Mutations in a nanobody designed against the toxin CcdB

The target is the toxin CcdB from Nevskiaceae.

Target sequence: MQFTVYRNLRRSQQDVPYLLDVQSDLLDIGTRMVVPLVAAARFPDHLRRLNPSFTVEDQCVIASTADLAAVISSDLSEPVTSLSAAQHDIRAALEFLLTGIDL

Starting nanobody, numbered sequentially like the target: QVQLVESGGGLVQAGGSLRLSCAASESSSIGATMGWFRQAPGPEREFVATIKLLTGSTYYRNSVKGRFTISRDNAKNTVYLQMNNMKPEDTAVYYCAAGFPTRVTEAESWDYWGQGTQVTVSS

The predicted pose of the binder on its target:
């Protein structure tokens, strides 16, 4: 589901605790486009418009938007929360990634 | 399950060139980043090069910068390592890696690994 935060179950979970689903729910193609949510201590200073921050399970995470990637839908097995309330910041970061133009 | 398959290894004379390929299986989530490591006998795996699959942004070990080029073909889920002006110290087993690494030079930051391909540079 779009804007759902899933737990990253991969070895990288210590530094990338979550994956954020950014794909439209109208597109059921067996994969989901995700943005890794990186522990803030592991993400050096960056463009705040490209890399918005969020709090998930009391942990500060940064959306590493330029690392947008597809994952198999069945790999997204542990939903944690939704960031739909922050979708403006997420959409703005994606638009900035693709166009270089602020929203 | 993610599977990474390296190819293109072999024997090359010093000063020569070799091109490695790493193909990822179509059925797996490889992550945002792919890269190459190498291991000579004895020491740990040593970082060589990395590429971000979306942007094409690259980063290289200093000793290979200017000689090696990493590139991608996202349509084929394949990355390449073009190795030019090769030296005997480039002799190693080369491993493809993929995932969501935050510390690209550290092998433990990577999620998936290939089986490796031998590269030997004769003097």

All structures and outcomes below are computational predictions for the binding interface, not measurements.

Round 1. Adding S28H and S29R to the starting binder should make binding weaker. In CDR1, Ser28 only grazes target Ile72, while Ser29 hydrogen-bonds to the Ile72 backbone and to target Asp75. His28 packs on target Thr31 and Ile72 and pairs with the Ile72 backbone. Arg29 trades the serine's hydrogen bonds for packing on Ile72 and Asp75 and a salt bridge to Asp75. Binder Leu54, in CDR2, loses target Leu97. The new contacts apparently do not repay these losses, and the starting design remains the incumbent.

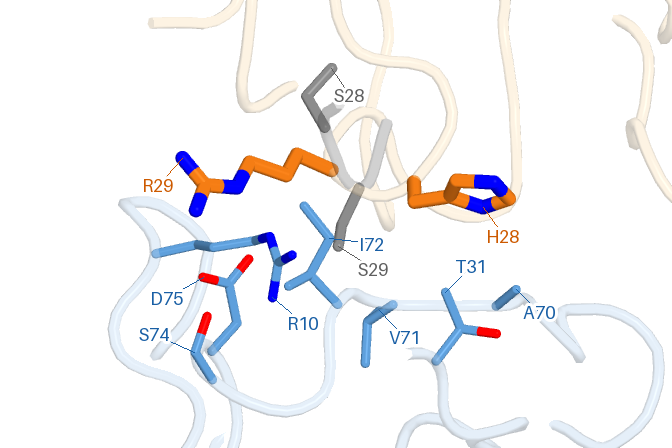
S28H and S29R near target Thr31, Ile72 and Asp75, with old side chains in gray, new ones in orange and target residues in blue. The close-ups each come from a single predicted structure, whose polar contacts are dashed; a bond that most other predictions lack is treated as absent in the text.

Round 2. With S109A and Y112A, predicted binding improves over the incumbent. In CDR3, position 109 brushes target Ser12 and Asp15 as either serine or alanine. Ala112 gives up the tyrosine's hydrogen bond to target Arg10, and binder Ser29 loses its bonds to target Ile72 and Asp75. These losses do not explain the gain, but suggest that those bonds are dispensable. Both mutations are carried forward.

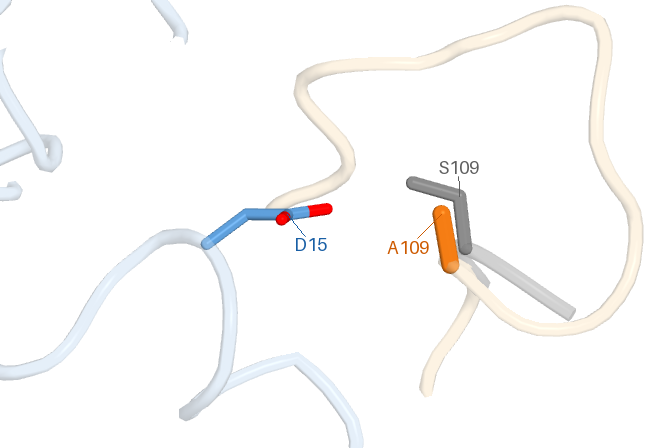
S109A beside target Asp15.

Round 3. Given S27L and S28D, the model expects greatly diminished binding. In the incumbent's CDR1, Ser27 lightly touches target Ala70 and Ser28 packs on target Val71. The variant has no reliable bound pose. Added bulk, or a carboxylate against this nonpolar stretch of strand, could be responsible. The incumbent stands.

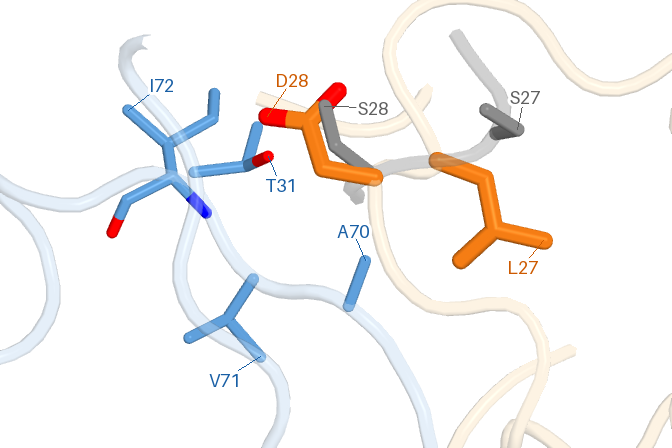
S27L and S28D laid onto the incumbent's pose, near target Ala70, Val71 and Ile72.

Round 4. Under S28R and T33V, predicted affinity moves sharply downward. Arg28 replaces the serine's packing on target Val71 with packing on target Thr31 and a backbone hydrogen bond to Val71. At binder position 33, also in CDR1, threonine and valine both make only marginal contact with target Asp67. The contacts offer no clear cause, and neither mutation is kept.

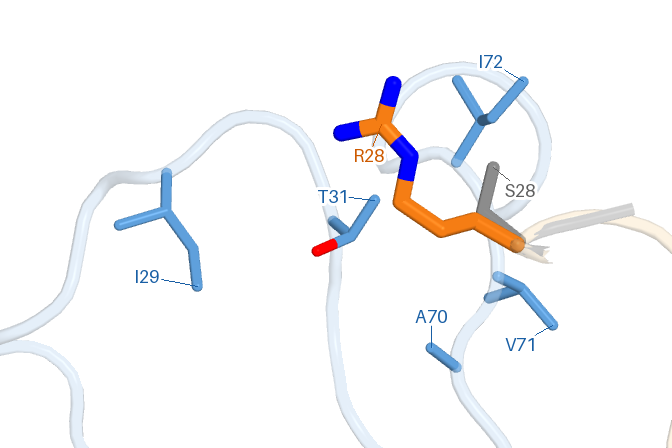
S28R near target Thr31, Val71 and Ile72.

Round 5. A32K is predicted to make the nanobody bind the target far worse. Ala32 in CDR1 packs on target Asp67, and with lysine the complex cannot be modelled with confidence. Although its charge complements the aspartate, lysine may be too long for a site that a methyl group already reaches. Alanine stays.

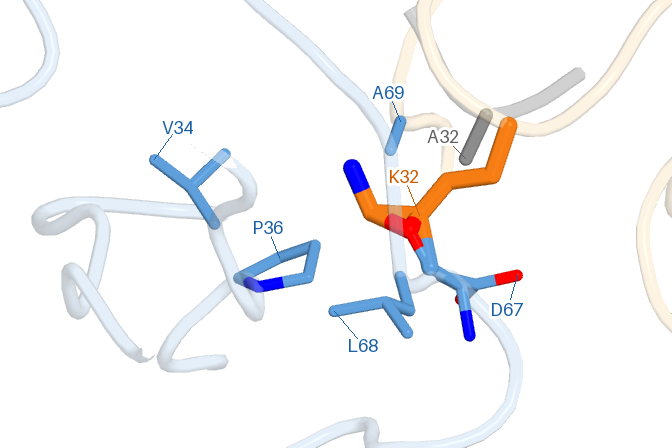
A32K among target Val34, Pro36, Asp67 and Ala69.

Round 6. Adding A32V should make binding much weaker. The alanine's packing on target Asp67 again gives way to an uncertain pose. Valine is uncharged and only modestly larger, which points to shape as the constraint, since its branch sits right beside the backbone. The incumbent is unchanged.

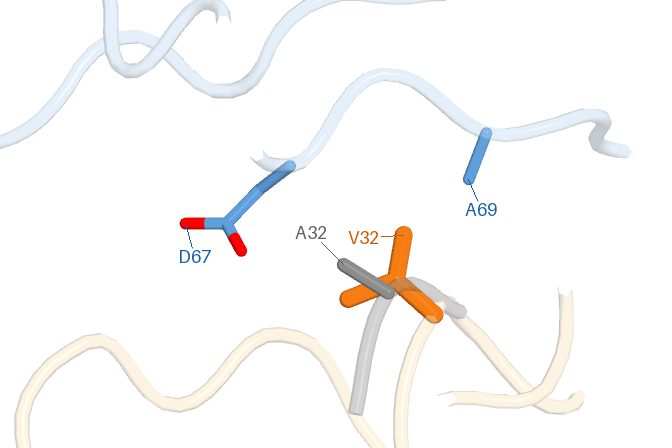
A32V beside target Asp67 and Ala69.

Round 7. With R103V, modelled binding deteriorates steeply versus the incumbent. Arg103 in CDR3 forms a salt bridge with target Asp15 and packs on target Arg42, despite their like charges. Valine loses the bridge and scarcely reaches Arg42. The arginine's length and charge thus seem worth more than any repulsion costs, and it is retained.

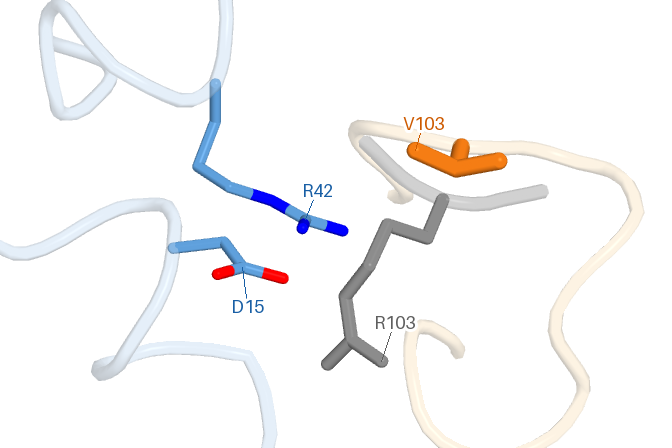
R103V with target Asp15 and Arg42.

Round 8. Given S27D and D111W, the model expects severely diminished binding. Ser27 has only a glancing contact with target Ala70. Asp111 in CDR3 is far more engaged, packing on target Arg10 and Ser12 and hydrogen-bonding to Ser12 and the backbone of Arg11 and Ser12. No dependable pose emerges for the variant. A bulky indole is unlikely to reproduce this polar network, although S27D may share the blame. Both are dropped.

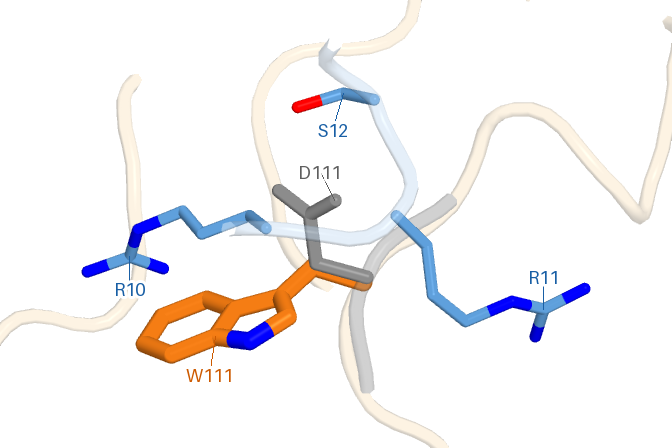
D111W laid onto the incumbent's pose, beside target Arg10, Arg11 and Ser12.

Round 9. Under D111N, computed affinity falls a long way. Asparagine is nearly the size of aspartate, yet the pose becomes unreliable, leaving the hydrogen bonds to target Arg11 and Ser12 in doubt. The loop probably needs the carboxylate itself, whose oxygens both accept hydrogen bonds and whose charge suits the neighboring target arginines. Asp111 stays.

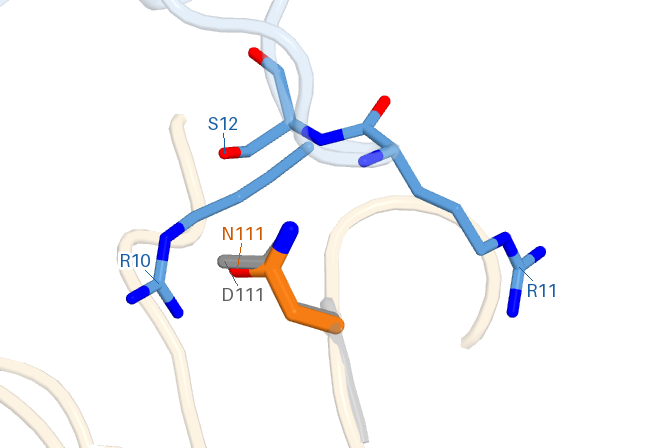
D111N laid onto the incumbent's pose, beside target Arg10, Arg11 and Ser12.

Round 10. S29W and G31W are predicted to make the nanobody bind far worse. In CDR1, Ser29 skims target Arg10 and Ile72, and Gly31 skims target Ala69. With both tryptophans, the model finds no convincing placement. Light contact need not mean spare room, and replacing glycine may also restrict the loop's backbone. The pair is discarded.

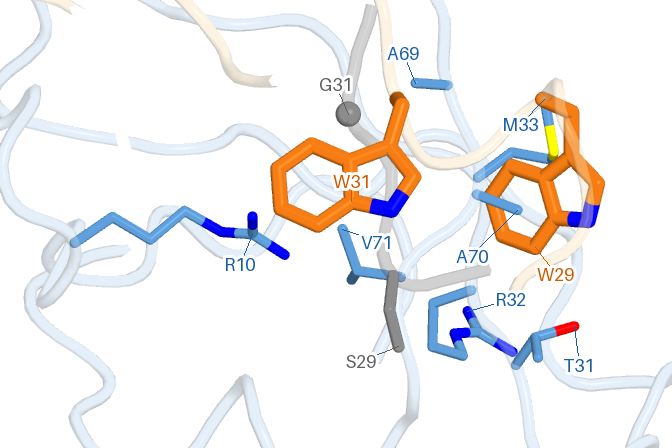
S29W and G31W laid onto the incumbent's pose, near target Arg10, Thr31, Ala69 and Val71.

Round 11. Adding S28R and T55V should weaken binding considerably. Arg28 again shifts its packing from target Val71 to Thr31, now with backbone hydrogen bonds to Val71 and Ile72. Position 55 in CDR2 stays at the fringe of target Ala66. The same result with a different partner casts suspicion on Arg28, without isolating it. The incumbent holds.

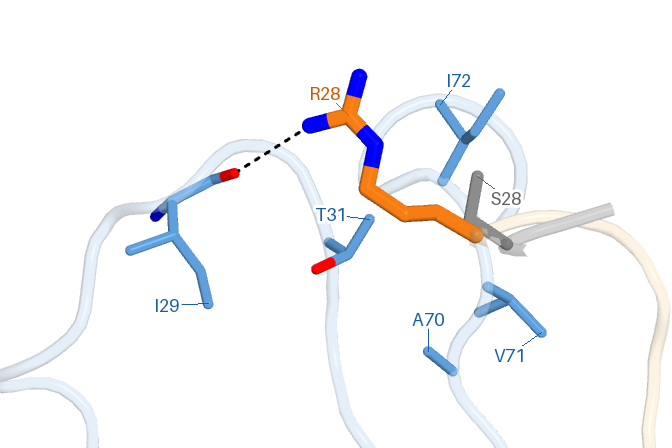
S28R near target Thr31, Val71 and Ile72.

Round 12. With S29T and R103S, predicted binding deteriorates markedly. Thr29 turns the serine's faint contacts into a hydrogen bond from its backbone to target Arg10 and packing on target Ile72, and binder Asp111 gains a salt bridge to Arg10. Ser103, however, loses the bridge to target Asp15 and most contact with target Arg42. Given round 7, that loss is the likelier cause. Neither mutation advances.

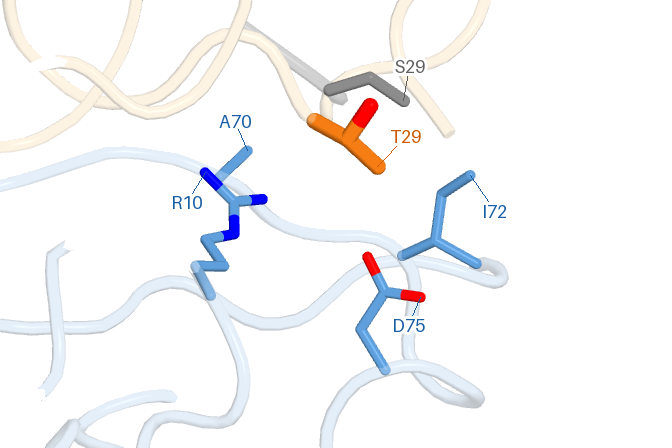
S29T near target Arg10, Ile72 and Asp75.

Round 13. Given S28R and R103Y, the model expects much diminished binding. Arg28 leaves target Val71 to pack on Thr31 and pair with the Ile72 backbone. Tyr103 packs on target Arg42 and hydrogen-bonds to its backbone, but has no bridge to target Asp15. Binder Thr102 also moves from Asp15 to Arg42, while binder Glu106 and Asp111 gain salt bridges to target Arg42 and Arg10, respectively. These gains apparently cannot offset leaving Asp15 and Val71, and the incumbent remains.

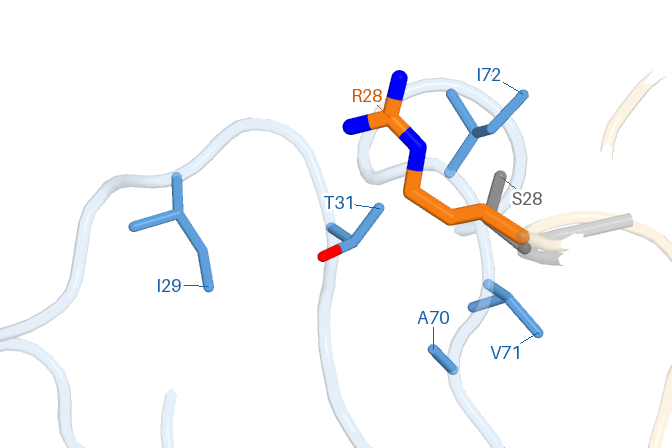
S28R near target Thr31, Val71 and Ile72.

Round 14. Under P101V, predicted affinity moves upward. Neither proline nor valine at this CDR3 position makes lasting contact with the target. The neighboring Phe100, however, gains packing on target Val34 and a hydrogen bond from its backbone to target Ser12. Removing the proline ring plausibly lets the loop seat Phe100 better. P101V joins S109A and Y112A in the incumbent.

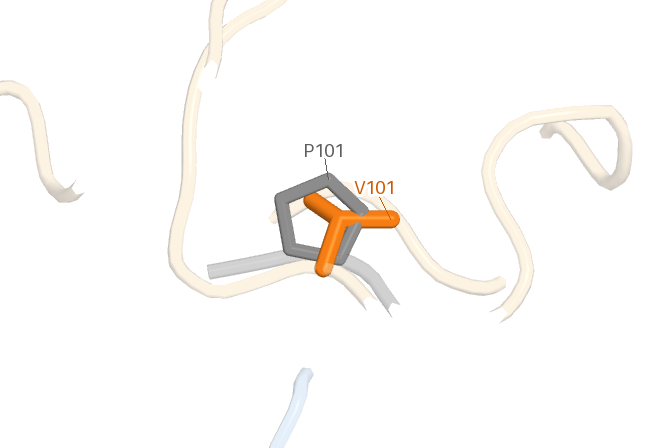
P101V, with no target residue close enough to be drawn.

Round 15. A32H is predicted to make the nanobody bind worse. Histidine packs on target Asp67 as alanine does and gains no new partner. The penalty is milder than for lysine or valine, perhaps because a flat ring is easier to accommodate, but every larger residue tried here loses. Ala32 is kept.

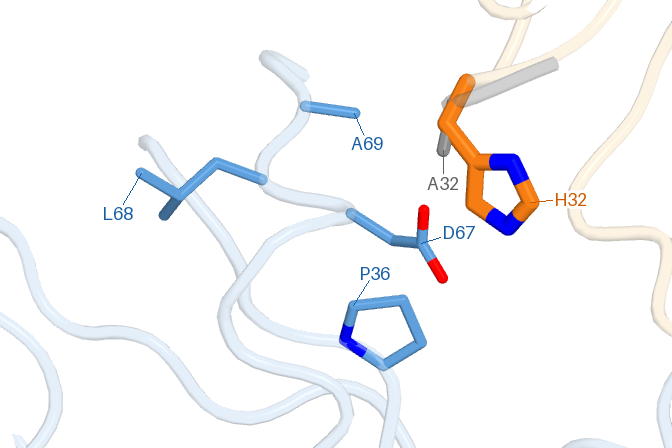
A32H near target Pro36, Asp67 and Ala69.

Round 16. Adding F100L and T102S should make binding far weaker. Phe100 lies against target Arg10 and a nonpolar patch of Val16, Leu19, Val34, Pro36, Ala69 and Val71, and its backbone bonds to Ser12. Thr102 packs on target Val38. The variant yields no trustworthy pose. Leucine probably cannot fill the aromatic ring's site, though losing the threonine methyl may contribute. Both are rejected.

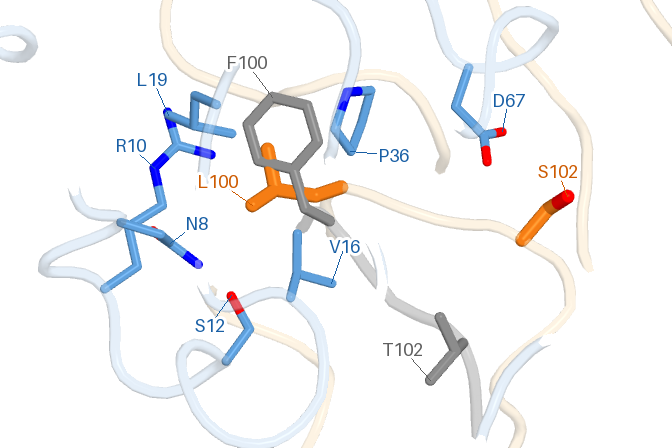
F100L and T102S near target Arg10, Val16, Leu19 and Pro36.

Round 17. With T102I and A109Y, modelled binding holds roughly steady versus the incumbent. Ile102 extends the threonine's packing from target Val38 to Asp15, Val16 and Arg42. Where Ala109 brushes target Ser12 and Asp15, Tyr109 packs on and hydrogen-bonds to target Gln14. The added contacts bring no net gain, for reasons they do not reveal, and the incumbent stays.

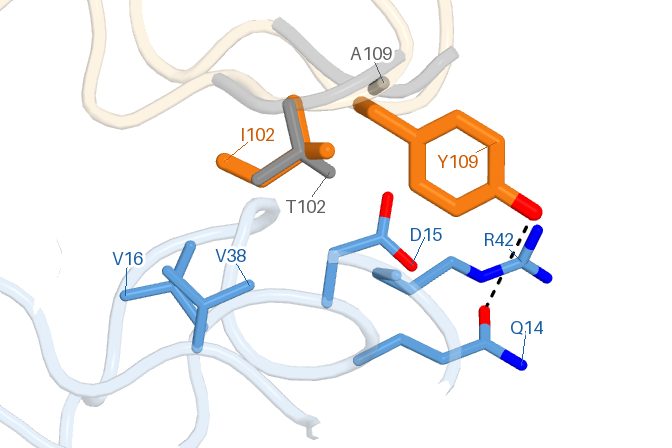
T102I and A109Y near target Gln14, Asp15, Val16, Val38 and Arg42.

Round 18. Given T102V and A107P, the model expects improved binding. Valine keeps the threonine's shape with a methyl in place of the hydroxyl, and packs on target Asp15 and Arg42 as well as Val38. Ala107 has no stable target contact, while Pro107 just reaches target Arg11 and may stiffen CDR3. Either mutation could supply the gain, and both are adopted.

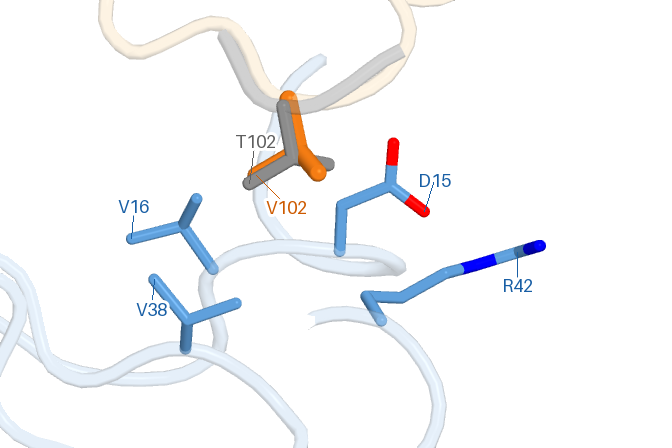
T102V among target Asp15, Val16, Val38 and Arg42.

The best design carries P101V, T102V, A107P, S109A and Y112A, all in CDR3. Its interface is modelled with confidence, and it is predicted to bind far better than the starting nanobody.

Final sequence: QVQLVESGGGLVQAGGSLRLSCAASESSSIGATMGWFRQAPGPEREFVATIKLLTGSTYYRNSVKGRFTISRDNAKNTVYLQMNNMKPEDTAVYYCAAGFVVRVTEPEAWDAWGQGTQVTVSS

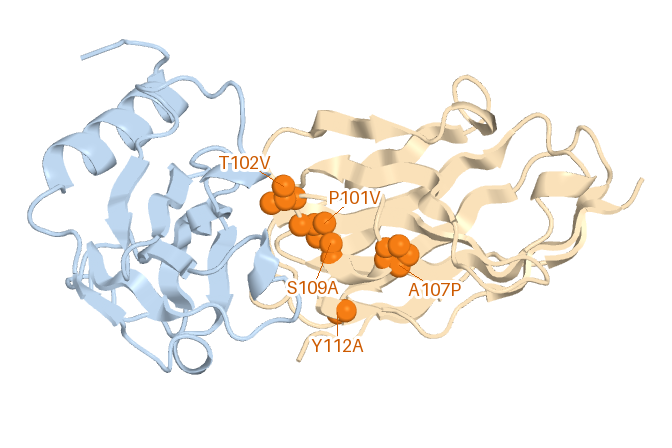
The whole final complex, with the target in pale blue, the binder in pale orange and side chains that differ from the start as orange spheres.

Against this target, the predictions favor an interface led by CDR3. Binder position 100 suits an aromatic ring on the patch around target Leu19, Val34, Pro36, Ala69 and Val71, with valine preferred to proline at 101. Position 102 suits a compact nonpolar side chain against target Val38. Arg103 supplies the positive charge for target Asp15, and Asp111 the carboxylate for the target's Arg10–Ser12 loop. Pro107, Ala109 and Ala112 accompany predicted gains, but none is tested alone. In CDR2, Lys52 forms a salt bridge with target Asp67 and Leu54 packs on target Ala66, and neither is varied.

In CDR1, the predictions favor small residues, notably Ser28 along target Ala70–Ile72 and Ala32 against target Asp67. The predictions argue against adding bulk to this loop, removing the charge at 103 or 111, and assuming that extra contacts will raise predicted affinity.